# Nanobody changes at the surface of an archaeal EthD family reductase

The target is an EthD family reductase from a Thermoproteota archaeon. Its site comprises a helical surface and a β-strand, joined by a loop, and mixes hydrophobic side chains with several basic ones.

Target sequence: MYKIFVIYPKPSNVQSFDEHYEKVHIELVKRLPKLKKLRINKIIGTPTGEAEYYLIAELLFDSKQDLETALNSKEMKEAARDAMKISEGKMKVFFAEEYEKV

Starting nanobody: QVQLQESGGGLVQPGGSLRLSCIASGRTSSLHNLGWFRQVPGKERTFVSGISTLFDVTYYVNSVKGRFTISRDRAKNTVYLQMNSLKPEDTAVYYCAASELNSSNEYWGQGTQVTVSS

Predicted starting complex, target first:
Amino acid sequence: MYKIFVIYPKPSNVQSFDEHYEKVHIELVKRLPKLKKLRINKIIGTPTGEAEYYLIAELLFDSKQDLETALNSKEMKEAARDAMKISEGKMKVFFAEEYEKV
Amino acid sequence: QVQLQESGGGLVQPGGSLRLSCIASGRTSSLHNLGWFRQVPGKERTFVSGISTLFDVTYYVNSVKGRFTISRDRAKNTVYLQMNSLKPEDTAVYYCAASELNSSNEYWGQGTQVTVSS
């Protein structure tokens, strides 16, 4: 599968961030075309203590083409605008191909 | 390896306008998040407006929405902040900021003073 990682820095107000993410942002992400799954990872720390990043979202797609379709969609523009709001313009974005080993 | 230089600050009356410019130099092709922050003495630097070039969107904090416009001239590697209907509460040092898409690198200008006073 292919994915978009969206990485959020620790917000100024964690409670406000969490409430908005759950009530508003997730609903915007669910509207993305071709999205198969959304995984949400709250970072609980690092080996040396607190993390500078707070949340990693994984947006999963069946193919690279599906990822590109979503990336270029109007729905993505709305989700990205909201992400800029809650990340204060500091979110990081990566594209990845996922594979598993046993 | 990226340098940012602001200009265009100054003293203006309430209701007036200013246009800030931020010229980027160096290896600018990797820059993705471009924006403006402002700082009042004794307070933390706060986000004002930004451009995401990946998603082709702009964002404004509520206190400036409808009054400020952010834009970019890619050919000149310049980001602008057009500030209209200025209020005394807009008085601050304004900083240009840029970040790379896939790293922790952030770049900041030296700041330009904006003073709105009658």

All structures and outcomes here are computational predictions, untested by experiment. Residues are numbered sequentially along each chain, not by an antibody scheme. Each round alters the current lead, initially the starting nanobody, and is compared with it; changes carry forward only when a variant takes its place.

## Round 1: I51L/V57M

In the binder's CDR2, Ile51 grazes target Met84, while Val57 rests against target Lys77, Ala80 and Arg81. The pair of changes is expected to reduce affinity sharply. No reliable binding arrangement emerges. Long, flexible methionine may fit the helix less well than compact valine, though Leu51 could also contribute.

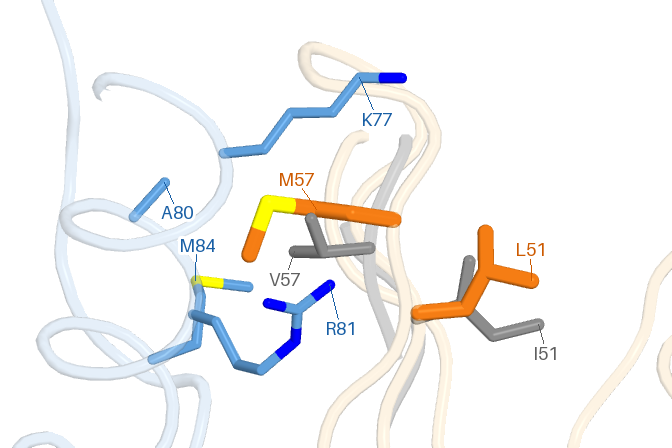
V57M and I51L beside target Lys77, Ala80, Arg81 and Met84, with old side chains gray, new ones orange and target residues blue. In every panel, a dashed line is a polar contact in that particular model; the text goes by what most predictions agree on, which may be fewer bonds.

## Round 2: Y59W/L101T/N105G

Binder Tyr59 covers target Arg81, Met84 and Lys85. In CDR3, Leu101 shares a backbone hydrogen bond with target Val93, and Asn105 skims target Lys92. A large loss of affinity is predicted. The binder cannot be placed with confidence; tryptophan might crowd the helix, or glycine might loosen CDR3.

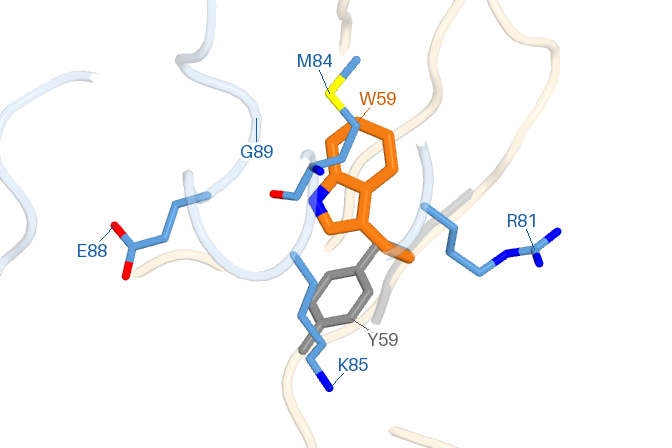
Y59W with target Arg81, Met84 and Lys85.

## Round 3: V57I/Y59S/S104L

Binder Val57 and Tyr59 both meet target Arg81, while Ser104 lightly touches target Tyr53 and Lys92. These changes are expected to reduce affinity. Ile57 adds target Met84 and Leu104 packs against target Lys92 and Phe94, but Ser59 keeps only Met84. Hydrogen bonds to target Gly89, Lys92 and Val93 also disappear, and the losses probably outweigh the added packing.

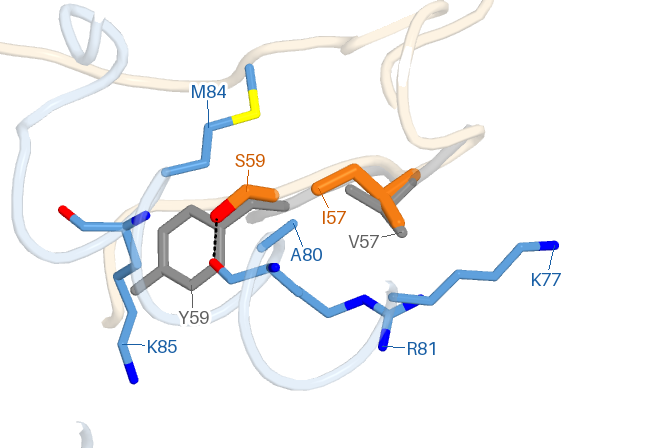
V57I and Y59S along target Lys77, Arg81, Met84 and Lys85.

## Round 4: N33E/F55Q/V57E

Binder Asn33 in CDR1 hydrogen-bonds to the backbone of target Gly89 and Met91. Binder Phe55 sits among target Leu71, Met76, Ala80, Met91 and Val93, with Val57 also meeting Ala80. Predicted affinity falls steeply, leaving no dependable pose. Plausibly, polar groups suit the hydrophobic patch poorly, and charged glutamate cannot donate hydrogen bonds as asparagine does.

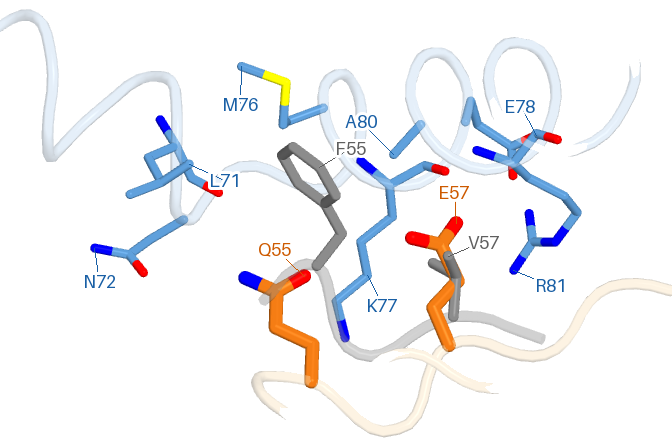
F55Q and V57E, overlaid on the current lead's pose, near target Leu71, Met76, Lys77 and Ala80.

## Round 5: F55D/S103W/N105Y

Binder Phe55 occupies the hydrophobic patch, and Ser103 makes a backbone hydrogen bond with target Lys92, which binder Asn105 brushes. This combination is expected to reduce affinity greatly. The complex is too uncertain to read contacts from, but burying aspartate would be costly, and two added aromatics may crowd CDR3.

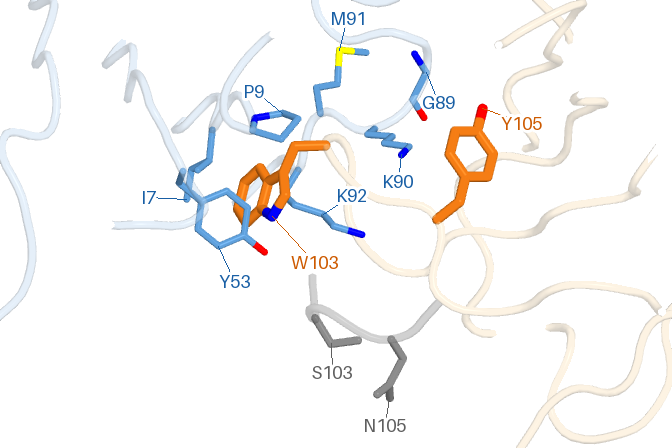
S103W and N105Y, superimposed on the current lead's pose, near target Tyr53, Lys90 and Lys92.

## Round 6: I51L/S52W/E100D

Binder Ser52 contacts target Met84, as Ile51 does faintly, and Glu100 forms a backbone hydrogen bond with target Lys92. Affinity is expected to fall. Trp52 reaches target Ala80, Met84 and Met91, but binder Phe55 loses target Met91 and Val93, and Asp100 lacks the hydrogen bond. The indole may be competing with Phe55 for space.

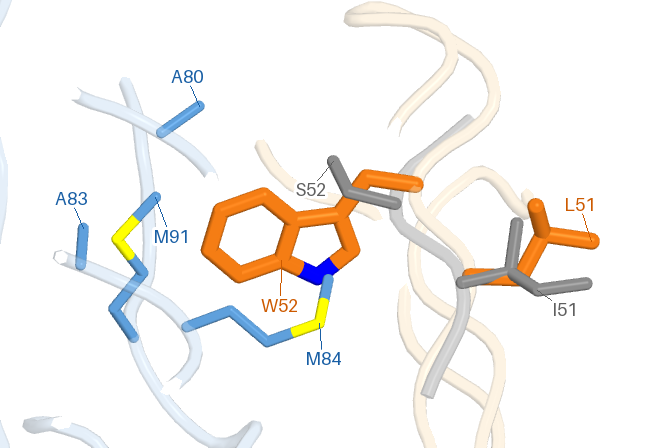
S52W and I51L facing target Ala80, Met84 and Met91.

## Round 7: F55W/S99F

Binder Phe55 spans the patch from target Leu71 to Val93, whereas Ser99 only grazes target Lys92. Together the changes are expected to enhance affinity greatly, and the variant becomes the current lead.

Phe99 lies against target Gly89 and Lys90, and Trp55 against target Ala80, Met84 and Met91, although binder Asp56 loses its salt bridge to target Lys77. A flat ring plausibly suits the exposed backbone of glycine and the hydrocarbon stem of lysine, but this round cannot separate the two changes.

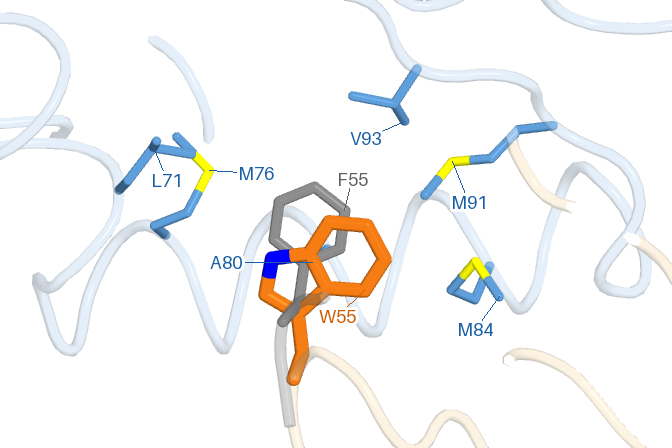
F55W among target Leu71, Met76, Ala80, Met84 and Met91.

## Round 8: T58A/Y59R

Binder Thr58 makes a backbone hydrogen bond with target Arg81, and Tyr59 now touches target Met84, Lys85 and Gly89. Much weaker binding is predicted, with no trustworthy placement of the nanobody. Repulsion between the new arginine and target Arg81 and Lys85 is one possible cause.

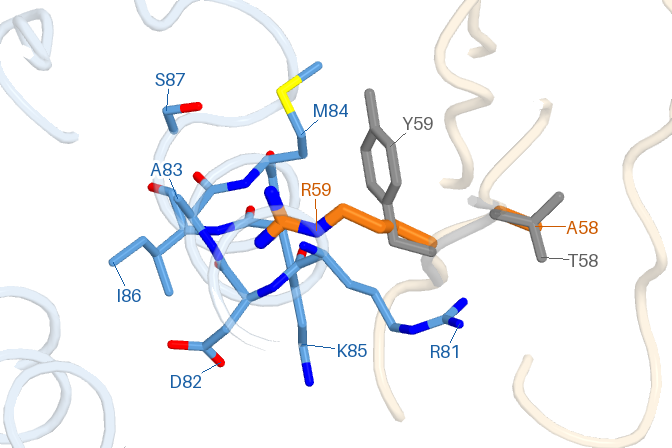
Y59R and T58A, laid over the current lead's pose, beside target Arg81, Met84 and Lys85.

## Round 9: L54F/L101A/S104P

Binder Leu54 now lacks a stable partner, Leu101 pairs with the backbone of target Val93, and Ser104 skims target Tyr53 and Lys92. The trio is expected to enhance affinity and is carried forward.

Phe54 reaches target Leu71, Ala101 preserves the backbone bond, and Pro104 keeps the same light contacts. Binder His32 also gains packing and a hydrogen bond with target Met91. The ring may extend hydrophobic coverage while proline stiffens CDR3, though their shares are unknown.

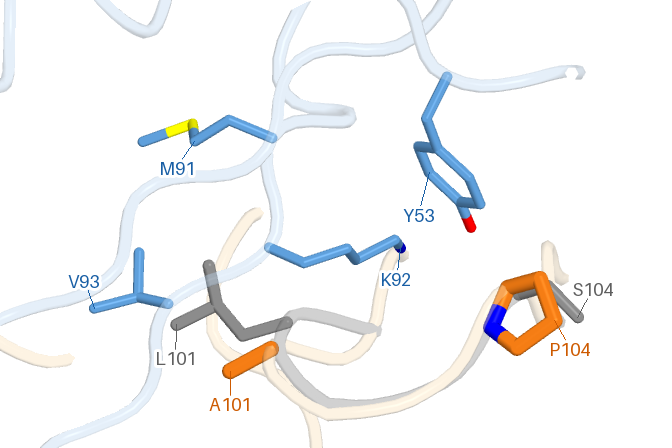
L101A and S104P near target Tyr53, Lys92 and Val93.

## Round 10: F99S/A101L/P104N

Binder Phe99 covers target Gly89 and Lys90, Ala101 bonds to target Val93, and Pro104 brushes target Tyr53 and Lys92. The changes are expected to reduce affinity substantially. Ser99 hydrogen-bonds to Gly89, Leu101 adds packing against Val93, and Asn104 bonds to target Glu52 and Tyr53. Hydrogen bonds compete with water, so these may not repay the loss of the ring and of binder His32's contacts with target Met91.

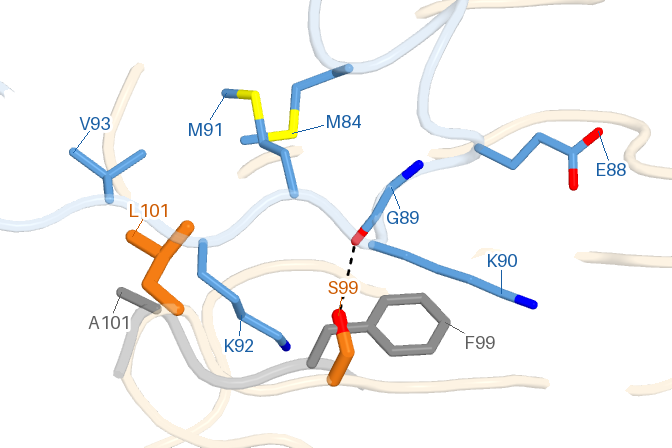
A101L and F99S with target Gly89, Lys90, Lys92 and Val93.

## Round 11: F99V/E100Y

Binder Phe99 lies on the target loop, next to Glu100 and its backbone hydrogen bond with target Lys92. Lower affinity is expected. Tyr100 retains that bond, but Val99 scarcely reaches the target, and binder Ala101 loses its bond to target Val93. Hydrophobicity without reach may be insufficient at position 99.

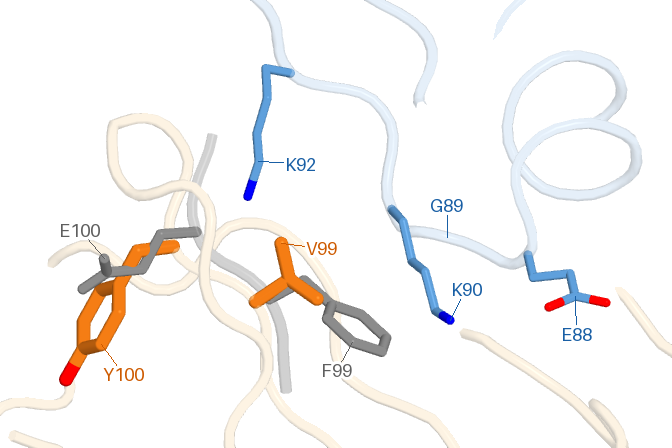
F99V and E100Y beside target Gly89, Lys90 and Lys92.

## Round 12: N33S/N102R/S103A

Binder Asn33, Asn102 and Ser103 engage target Gly89, Phe94 and Lys92, respectively. Replacing them is expected to reduce affinity. All three contacts persist, and although binder Glu106 loses packing against target Lys90, the contacts do not clearly explain the decline.

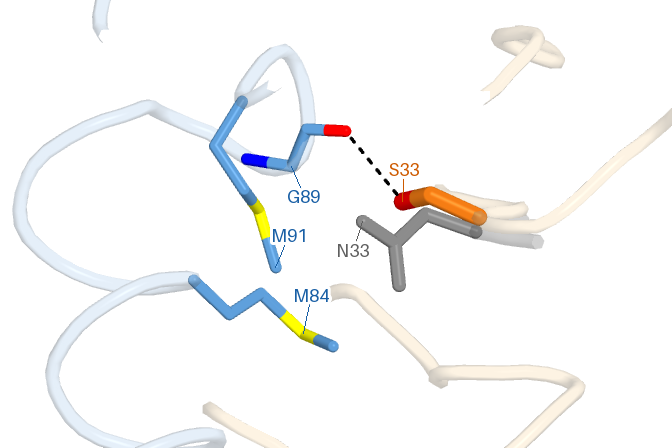
N33S near target Met84, Gly89 and Met91.

## Round 13: W55F/N102T

Binder Trp55 now hydrogen-bonds to the backbone of target Leu71 and touches target Met76, Lys77 and Ala80; Asn102 rests on target Phe94. Predicted affinity is essentially unchanged, so the current lead stays.

Phe55 contacts target Met76, Ala80 and Val93, and Thr102 keeps Phe94. Binder Phe54 gains target Phe95 and Asp56 regains its salt bridge, but His32 lets go of target Met91. Gains and losses appear to cancel.

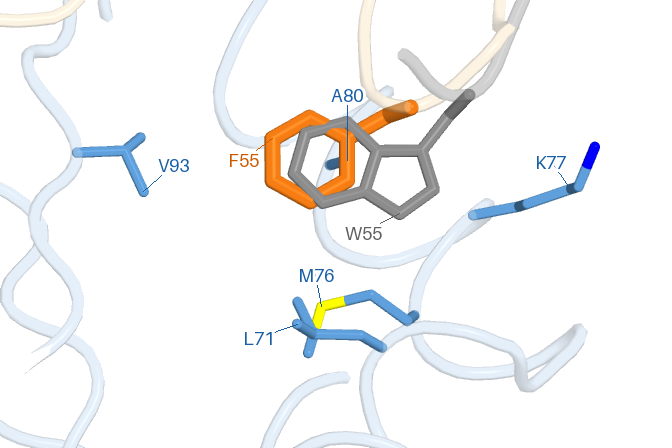
W55F among target Leu71, Met76, Ala80 and Val93.

## Round 14: S52M/N105D/E106N

Binder Ser52 and Asn105 lightly touch target Met84 and Lys92, respectively, while Glu106 forms a salt bridge with target Lys90. The prediction is for reduced affinity. Met52 gains packing against target Ala80, Met84 and Met91, but Asn106 cannot keep the salt bridge, and the backbone bond to target Val93 goes. These losses probably cost more than the packing returns.

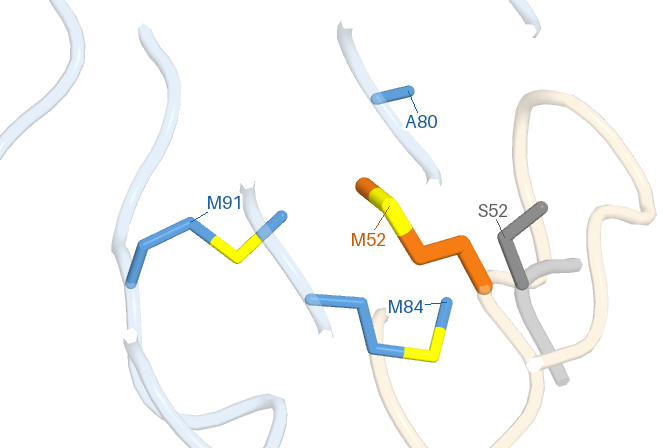
S52M facing target Ala80, Met84 and Met91.

## Round 15: F54L/S103N/E106D

Binder Phe54 touches target Leu71, Ser103 bonds to target Lys92, and Glu106 pairs with target Lys90. Affinity is expected to drop sharply. Asn103 keeps the backbone bond, but neither Leu54 nor Asp106 holds a lasting contact. Aspartate has glutamate's charge on a shorter side chain, suggesting that length matters for reaching the lysine.

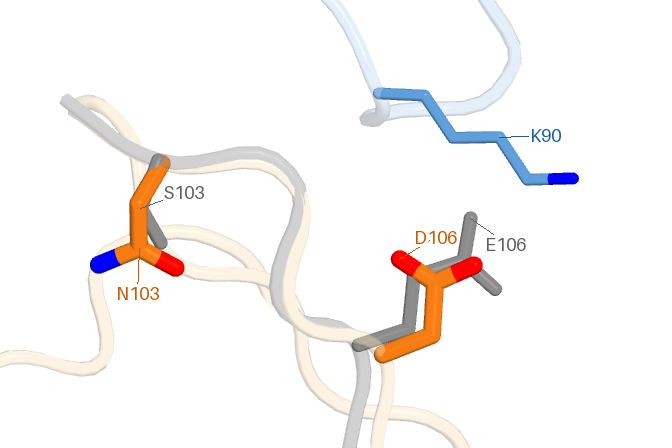
S103N and E106D with target Lys90.

## Round 16: H32L/W55F/N102T

Binder His32 packs against target Met91 and bonds to its backbone, Trp55 sits on the helical patch, and Asn102 meets target Phe94. This set is expected to enhance affinity and becomes the current lead.

Leu32 contacts target Val93, while Phe55 and Thr102 repeat their round 13 contacts. Because those two changes alone are about neutral, the gain points to H32L, at least in their company. Leucine probably joins Phe55 in a hydrophobic cluster around target Val93.

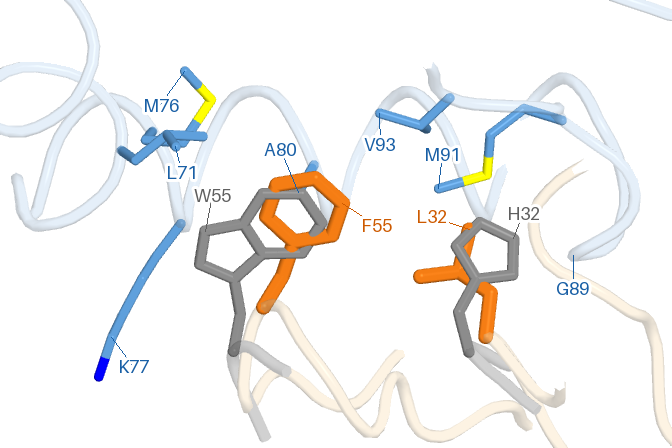
W55F and H32L near target Met76, Ala80, Met91 and Val93.

## Round 17: F99E/P104H

Binder Phe99 rests on target Gly89 and Lys90, and Pro104 grazes target Tyr53 and Lys92. A large reduction in affinity is expected. Glu99 forms a salt bridge with Lys92, while His104 makes only faint contacts. The ion pair seems a poor exchange for aromatic packing, and removing proline may also relax CDR3.

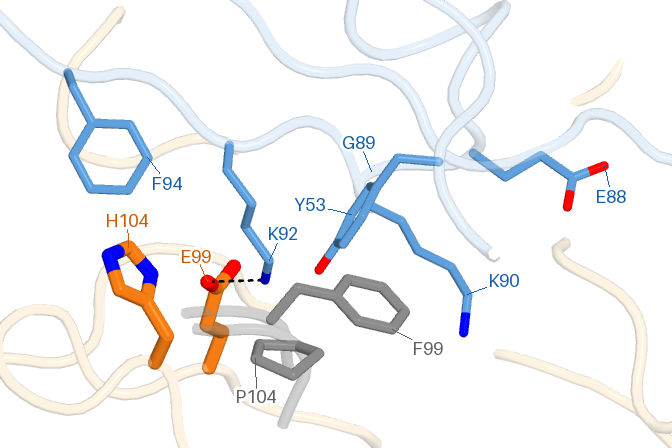
F99E and P104H with target Gly89, Lys90, Lys92 and Phe94.

## Round 18: Y59D/F99Y

Binder Tyr59 lies along target Arg81 and Lys85, and Phe99 along the target loop. The pair is expected to reduce affinity strongly. Tyr99 preserves the loop contacts, but Asp59 keeps only Arg81, and binder Phe47 loses target Met84 and Glu88. The helix may favor a broad ring over an opposite charge, although Tyr99's hydroxyl could also carry a cost.

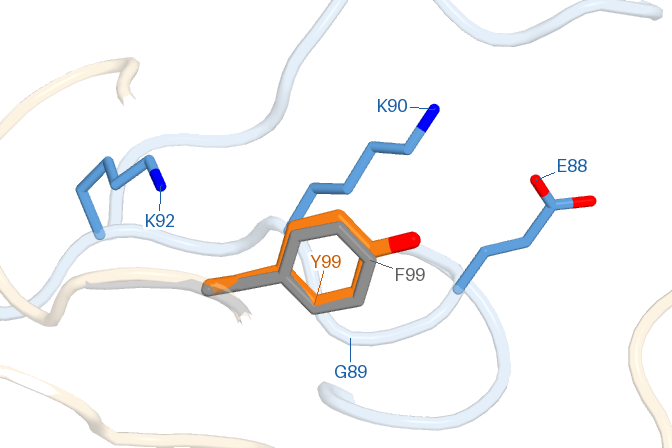
F99Y beside target Glu88, Gly89, Lys90 and Lys92.

## Round 19: S52V/F55L/E106Q

Binder Ser52 skims target Met84, Phe55 spans target Met76, Ala80 and Val93, and Glu106 pairs with target Lys90. Computed affinity is far lower. Val52 packs against target Met84 and Met91, but Leu55 retains only Met76 and Gln106 has no consistent partner. Thinner coverage of the patch and the missing salt bridge are both plausible causes.

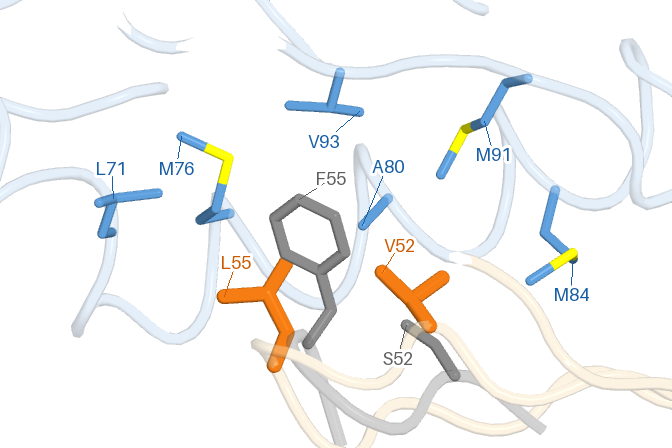
F55L and S52V among target Met76, Ala80, Met84, Met91 and Val93.

## Final design: H32L/L54F/S99F/L101A/N102T/S104P

The best design overall comes from round 16, with position 55 back at its original phenylalanine. Its interface is modelled with confidence, and its changes are expected to enhance affinity greatly over the start.

Final sequence: QVQLQESGGGLVQPGGSLRLSCIASGRTSSLLNLGWFRQVPGKERTFVSGISTFFDVTYYVNSVKGRFTISRDRAKNTVYLQMNSLKPEDTAVYYCAAFEATSPNEYWGQGTQVTVSS

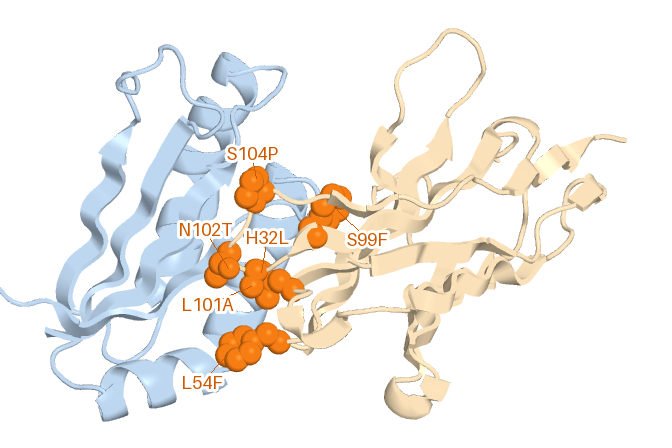
The final complex, with the target pale blue, the binder pale orange and side chains that differ from the start as orange spheres.

## What this target wants from a binder

The predictions favor hydrophobic coverage of target Leu71, Met76, Ala80, Val93 and Phe95, supplied by binder Leu32 and aromatic rings at 54 and 55. They also favor compact Val57 and aromatic Tyr59 along the target helix, Phe99 over target Gly89 and Lys90, and acidic Asp56 and Glu106 opposite target Lys77 and Lys90. Binder Asn33 hydrogen-bonds to the loop, while positions 100, 101 and 103 hold the target strand through backbone bonds, so alanine suffices at 101.

Variants fare worse in the predictions when they enlarge binder Ser52, put glutamine, aspartate or leucine at 55, replace Val57, Tyr59 or Phe99, or shorten or neutralize Glu106. These changes all come with others, so each warning is an inference. Overall, the predictions favor added contacts that leave the aromatic packing and the backbone bonds to the strand intact.